Mutating a nanobody against a DUF1330 protein

The starting design is a nanobody that sits with its CDR1 and CDR3 against the helices and strands of a DUF1330 domain-containing protein from Rhodospirillales. Structures and outcomes here are all model-based predictions, untested by experiment.

Target: MAAYVIYNLTELVDEKAMGDYVQKFNAMFGKYDGKVLAIAPDFDVLEGDWNAERVVIIEFADMHALKRWHDADEYHPLIKLRQSAARGDMIALTGLG

Starting nanobody: EVQLVESGGGLVQAGESLRLSCAASGSLGFIYSMGWYRQPPGKQREGVAAIYAGGSTKYAESVKGRFAISKANAKNTVYLQMNSLRPEDTAVYYCKVDALWRDYWGQGTQVTVSS

Co-folded model of the target and the binder:
Amino acid sequence: MAAYVIYNLTELVDEKAMGDYVQKFNAMFGKYDGKVLAIAPDFDVLEGDWNAERVVIIEFADMHALKRWHDADEYHPLIKLRQSAARGDMIALTGLG
Amino acid sequence: EVQLVESGGGLVQAGESLRLSCAASGSLGFIYSMGWYRQPPGKQREGVAAIYAGGSTKYAESVKGRFAISKANAKNTVYLQMNSLRPEDTAVYYCKVDALWRDYWGQGTQVTVSS
Repeated sequence: MAAYVIYNLTELVDEKAMGDYVQKFNAMFGKYDGKVLAIAPDFDVLEGDWNAERVVIIEFADMHALKRWHDADEYHPLIKLRQSAARGDMIALTGLG
Repeated sequence: EVQLVESGGGLVQAGESLRLSCAASGSLGFIYSMGWYRQPPGKQREGVAAIYAGGSTKYAESVKGRFAISKANAKNTVYLQMNSLRPEDTAVYYCKVDALWRDYWGQGTQVTVSS
């Protein structure tokens, strides 16, 4: 069953750190077979309060594939770098199909 | 570090054409869209045209039929062909790229259309 990362970026805090993170992410992500489904620099809030500047959705073949990326030794320092550069929340969920 | 470099601006007479280019240096990664915004004198910045990763395009009503956006994926470059220019098209034109983790803006290029 496919798995999904959903990331809500709520505030960019350090542009230089974000630039560094982006460069390193782009260099490593290709081997993990994630498919970027959505990049939403804006979106419609249909109901409730939604506090994000950008929403990202990435699909993986299954949860094992998703965690192979997120839990990878090479990605761990990039998680810290991303978190120093921006406030946000990231969840993983399993789809129905 | 990503940098967007615009070129092709200048002074032209009404009815003439200009072609703007925006070249991205550095690693952009996944791109949602590339596009152009403009800021007329004394006015707020407004969207002009965008081209999305899937190839679809969007235009402001005021430029439909006169402007055409295109991209060269191999060069990370977006173009704005501006035909039948009018004095009201006078503005600083900015390139914008929306990517996975953030957006990027160019420094702007001046377009002046005299009557």

Numbering runs sequentially along each chain, with no antibody scheme. CDR1 meets the target around N26 and I39, while CDR3 reaches between helical residues such as F25 and strand residues such as R54. Every mutation is in the nanobody, and each step is compared with the working design, the best one so far.

The first step is S27L/W101Y. S27 hydrogen bonds to target N26, and W101 packs against target Y7, Y21, V22, F25 and R82. The pair comes out behind in the prediction, with no reliable pose. Leucine lacks serine's hydroxyl and tyrosine covers less surface than tryptophan, so either could be responsible.

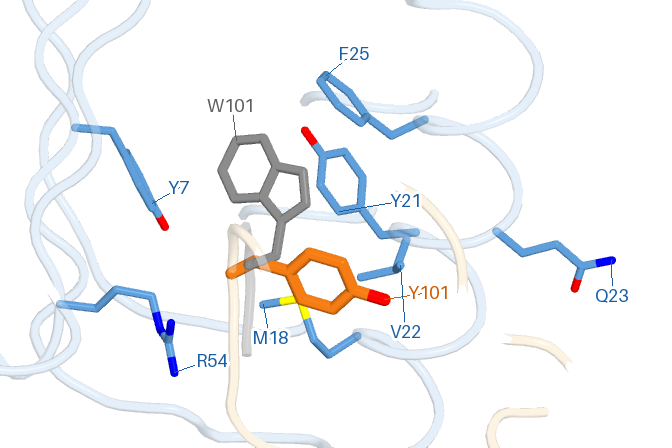
W101Y overlaid on the earlier pose near target Y7, Y21 and F25, with the old side chain gray, the new one orange and the target blue. The close-ups each come from a single predicted structure, whose polar contacts are dashed; the description keeps to bonds found in a majority of the models.

Next is L28Y/I31V/L100Q. L28 and I31 only graze target N26 and I39, respectively, whereas L100 lies against target F25, V36, I39 and V56. This is predicted to be strongly deleterious, and the placement becomes uncertain. A polar amide in that hydrophobic patch is the likeliest problem.

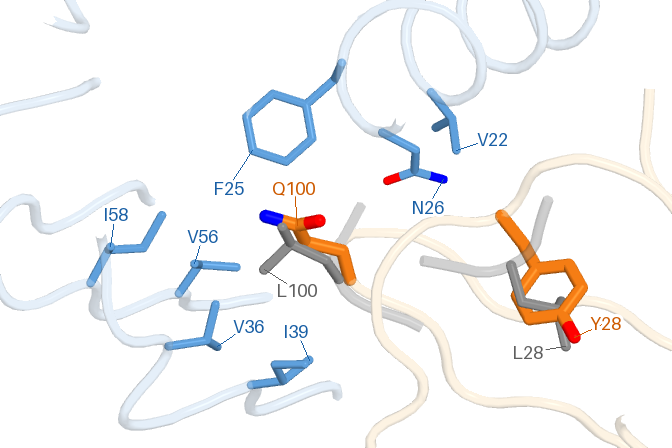
L100Q/L28Y overlaid on the earlier pose, with target F25, N26, V36 and V56.

S27Y/I31V changes the serine bonded to target N26 and the isoleucine skimming target I39. It is expected to be a weaker binder. No dependable pose emerges, though a bulky ring may be a poor substitute for serine's short hydrogen bond.

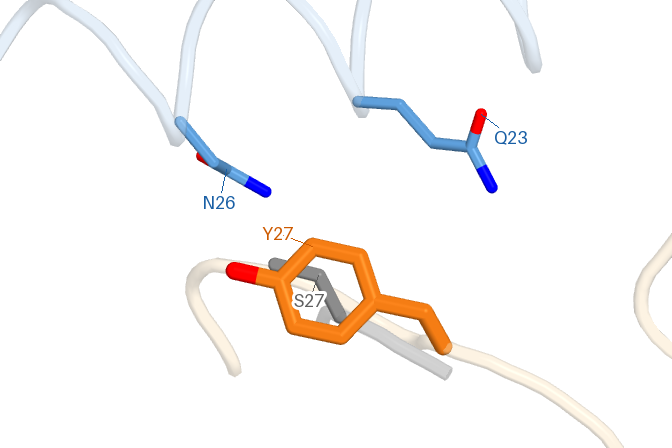
S27Y beside target Q23 and N26.

L28F/Y104G alters residues that just brush target N26 and V22, respectively. It falls far behind in the prediction and cannot be placed with confidence. Such light contacts don't explain the loss; the loops' own shape may be affected.

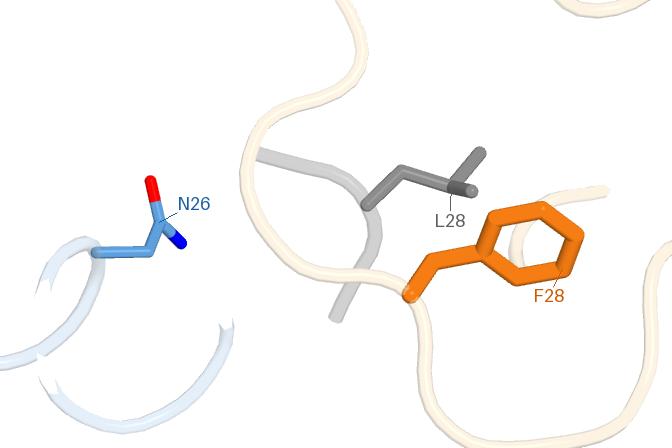
L28F near target N26.

With F30L/Y32R, the rings being replaced rest on target F29 and V36 (F30) and target I39 and P41 (Y32). A much weaker binder is expected, and its pose is unresolved. This nonpolar surface plausibly suits rings better than a smaller leucine and a charged arginine.

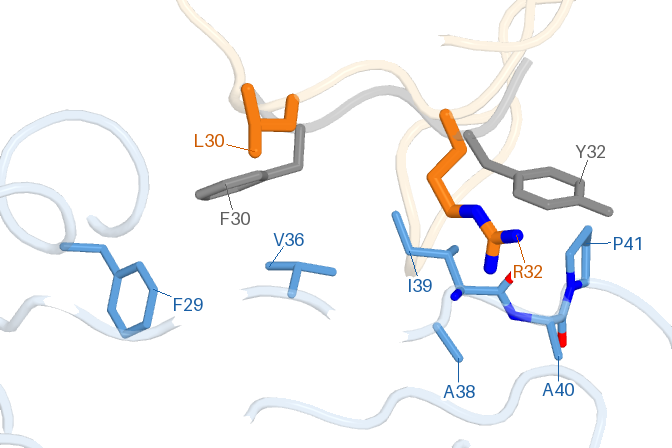
F30L/Y32R overlaid on the earlier pose, with target F29, V36, I39 and P41.

In R102M/D103T, the arginine packs against target M18 and the aspartate hardly reaches target R54. The pair is predicted to be beneficial and becomes the working design. M102 spreads over target E15, M18 and V22, while T103 and the W101 backbone hydrogen bond to target R54. D98 loses its salt bridge to that arginine, and F30 trades target F29 for I39. Broader packing and new hydrogen bonds could both contribute.

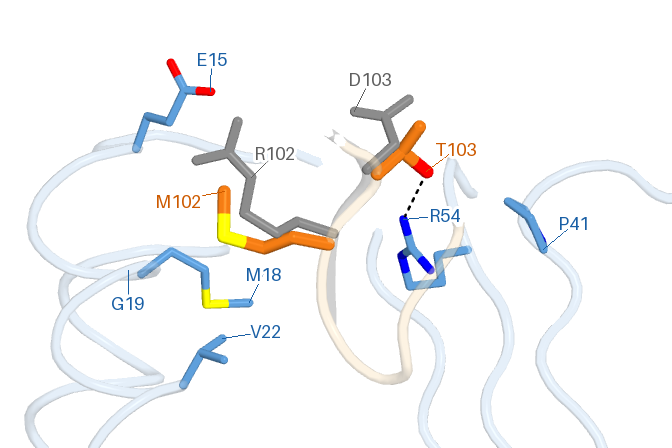
R102M/D103T among target E15, M18, V22 and R54.

Then comes G29L/A99V/L100S. G29 is at the fringe of target N26, the A99 backbone bonds to target R54, and L100 occupies the hydrophobic patch. The variant comes out far behind in the prediction, without a trustworthy pose. Serine probably leaves the patch underfilled, although the other mutations may share the blame.

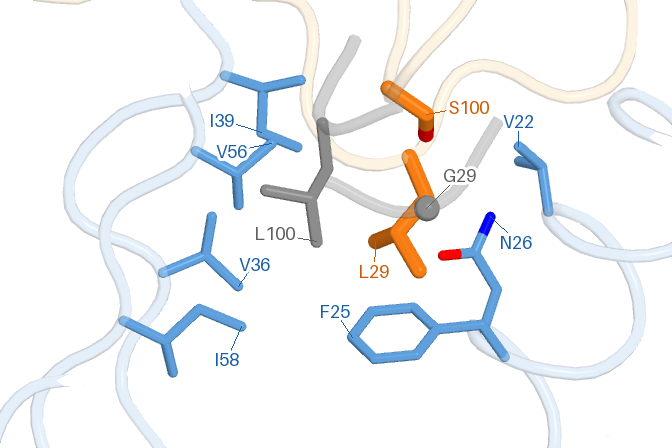
L100S/G29L with target F25, N26, V36 and V56.

L28N/D98Y/W101D replaces the leucine grazing target N26, the aspartate against target P41, and the tryptophan by target Y7, Y21 and F25. The predicted effect is severely deleterious, and the binding geometry is left in doubt. A small carboxylate among aromatic rings is the obvious suspect.

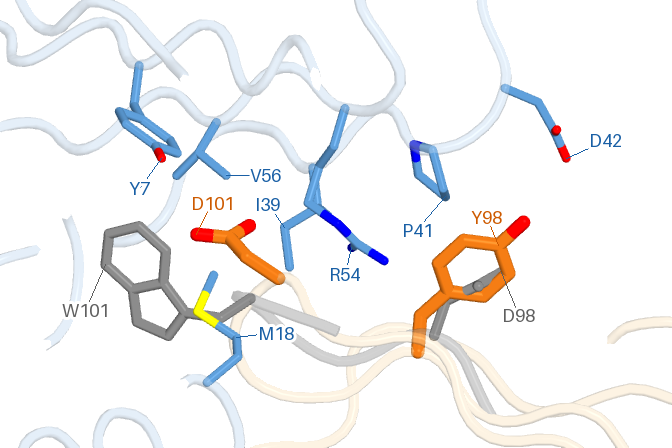
W101D/D98Y overlaid on the earlier pose, with target Y7, P41 and R54.

For G29E/Y32H/Y104V, G29 and Y104 lightly touch target N26 and V22, respectively, and Y32 now rests on target I39 alone. The combination is expected to bind more weakly. E29 packs against target N26, H32 covers target I39 and P41, and V104 makes no lasting contact. F30 shifts from target I39 to F25 and F29. Hydrogen bonds from S27 to target N26 and from W101 to target R54 are lost, which may outweigh the added packing.

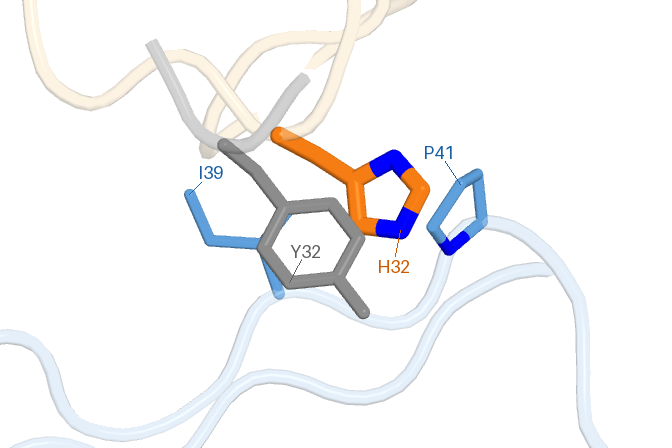
Y32H against target I39 and P41.

D98I/L100W changes the aspartate on target P41 and the leucine amid target F25, V36, I39 and V56. The prediction puts it far behind and settles on no clear pose. Tryptophan may overfill the patch, and isoleucine removes a negative charge near target R54.

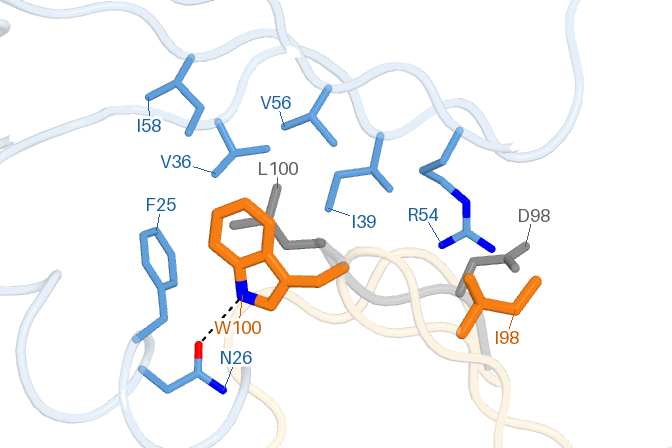
L100W/D98I with target F25, V36, R54 and V56.

In F30I/Y104R, F30 starts against target V36 and I39, and Y104 just reaches target V22. This is expected to be a far weaker binder, with its position undetermined. As with F30L, losing the flat ring may matter, but neither mutation is tested alone.

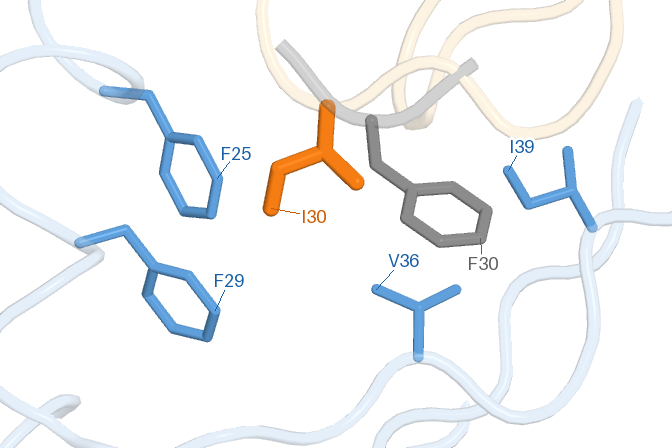
F30I near target F25, F29, V36 and I39.

D98E/W101M revisits the aspartate beside target P41 and the tryptophan in the aromatic pocket. It is predicted to be deleterious. E98 forms a salt bridge with target R54, and M101 keeps much of the pocket, adding target M18 but losing F25. M102 also lets go of target V22. The salt bridge apparently cannot make up for a slimmer side chain in the pocket.

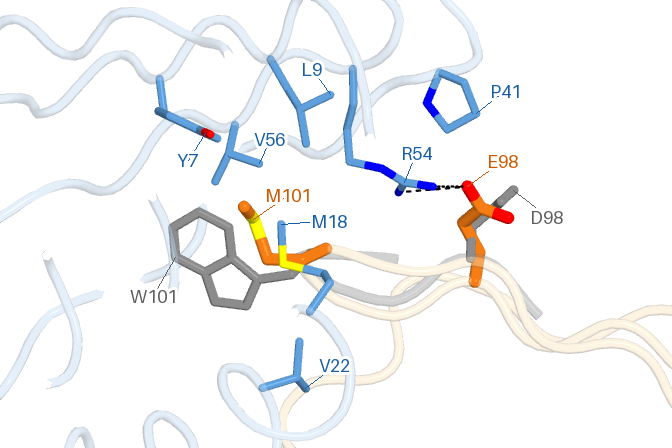
W101M/D98E with target Y7, M18, P41 and R54.

S27Y/M102L swaps the serine hydrogen bonded to target N26 and the methionine on target E15, M18 and V22. It comes out behind in the prediction. Y27 only packs against target N26, and L102 exchanges target E15 for L12. Since leucine keeps similar packing, the missing hydrogen bonds at 27 seem the likelier cost.

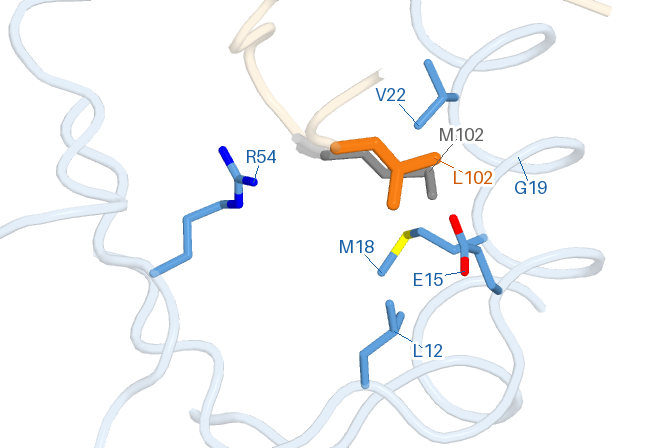
M102L among target L12, E15, M18 and V22.

The next step, G29K/Y32H/A99E, changes the glycine near target N26, the tyrosine on target I39 and the alanine whose backbone bonds to target R54. It is expected to be a stronger binder and takes over as the working design. K29 packs against target N26 and bonds to its backbone, H32 adds target P41, and E99 adds target V22 while keeping its backbone bond. S27 gives up a hydrogen bond to target N26 but gains a backbone one to Q23, and F30 moves from target I39 to F25 and F29. Y32H also appears in a losing step, so the gain may owe more to its companions.

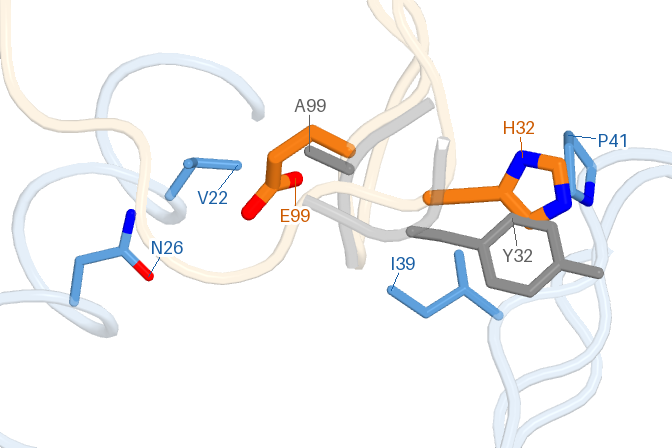
A99E/Y32H with target V22, N26, I39 and P41.

L28A/E99M/M102Q involves the leucine skirting target N26, the glutamate on target V22 and the methionine on target E15, M18 and V22. It is predicted to be strongly deleterious. Q102 bonds to the backbone of target E15 and G19 and still touches M18, but neither it nor M99 packs against target V22. S27 loses its bond to target Q23. New hydrogen bonds seemingly do not repay the lost packing.

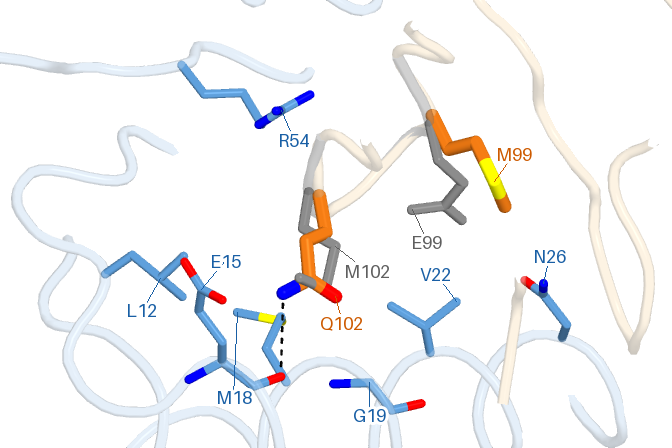
M102Q/E99M with target E15, M18, G19 and V22.

L28Y/E99S/L100I again changes the residues by target N26 and V22, plus the leucine in the hydrophobic patch. A much weaker binder is expected. I100 touches the same residues as leucine, but Y28 makes no stable contact and S99 loses target V22. S27 again loses its bond to target Q23. Lost packing may contribute, as may isoleucine's different branching or a change in CDR1 shape.

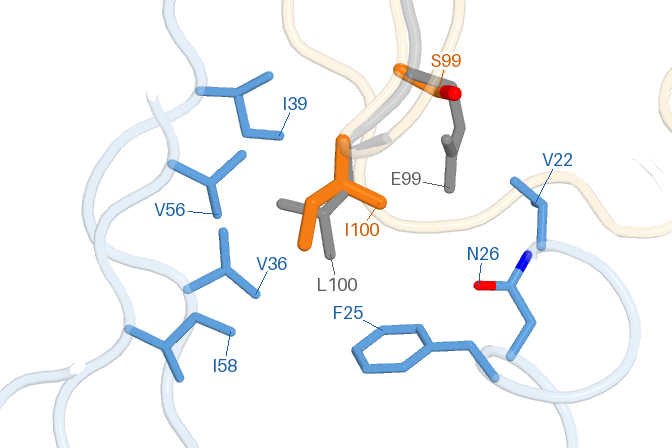
L100I/E99S with target V22, F25, V36 and V56.

In K29T/Y104V, the lysine packs against and bonds to target N26, and the tyrosine grazes target G19 and V22. This comes out ahead in the prediction and is kept. T29 retains the packing without the hydrogen bond, V104 has no persistent target contact, and D98 regains its salt bridge with target R54. That bridge may help, but Y104V is also in a losing step, and the contacts don't settle the cause.

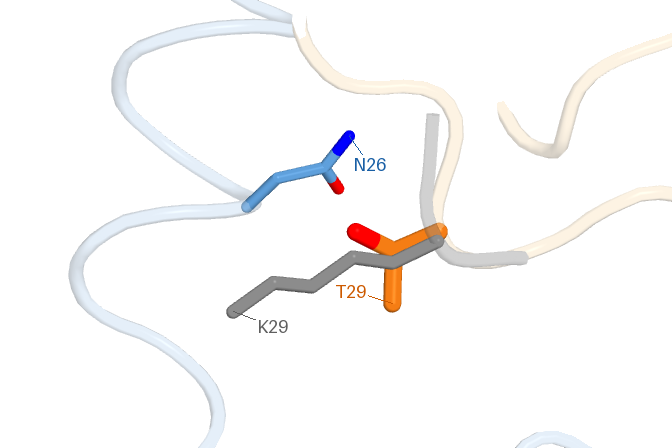
K29T beside target N26.

The best design overall carries G29T/Y32H/A99E/R102M/D103T/Y104V. It comes out far ahead of the start in the prediction, with moderate confidence in its interface.

Final nanobody: EVQLVESGGGLVQAGESLRLSCAASGSLTFIHSMGWYRQPPGKQREGVAAIYAGGSTKYAESVKGRFAISKANAKNTVYLQMNSLRPEDTAVYYCKVDELWMTVWGQGTQVTVSS

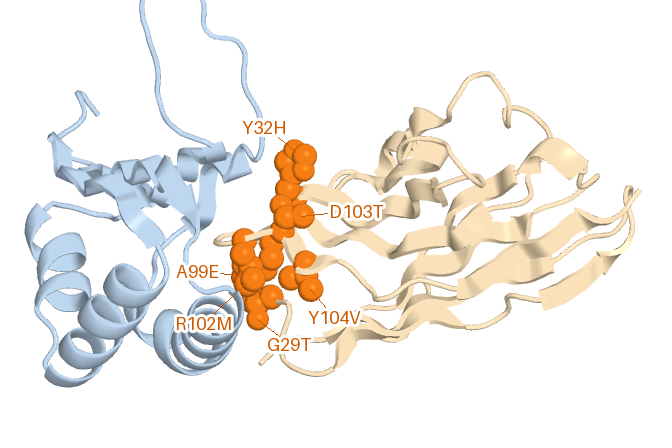
The final complex, with the target pale blue, the nanobody pale orange and side chains that differ from the start as orange spheres.

Although no mutation is tested alone, the predictions favor a hydrophobic center on the binder: tryptophan at 101 for the pocket around target Y7, Y21 and F25, leucine at 100 for target V36, I39 and V56, and phenylalanine at 30 for target F25, F29 and V36. Around it, they favor methionine at 102 and glutamate at 99 covering target V22, a ring at 32 on target I39 and P41, and small polar residues at 27 and 29 near target N26. Target R54 is served by aspartate at 98, threonine at 103 and the CDR3 backbone. They argue against polar or resized replacements in the center, bulk at 27, and replacing L28, since every variant that does so is predicted to fall far behind despite that residue's slight contact.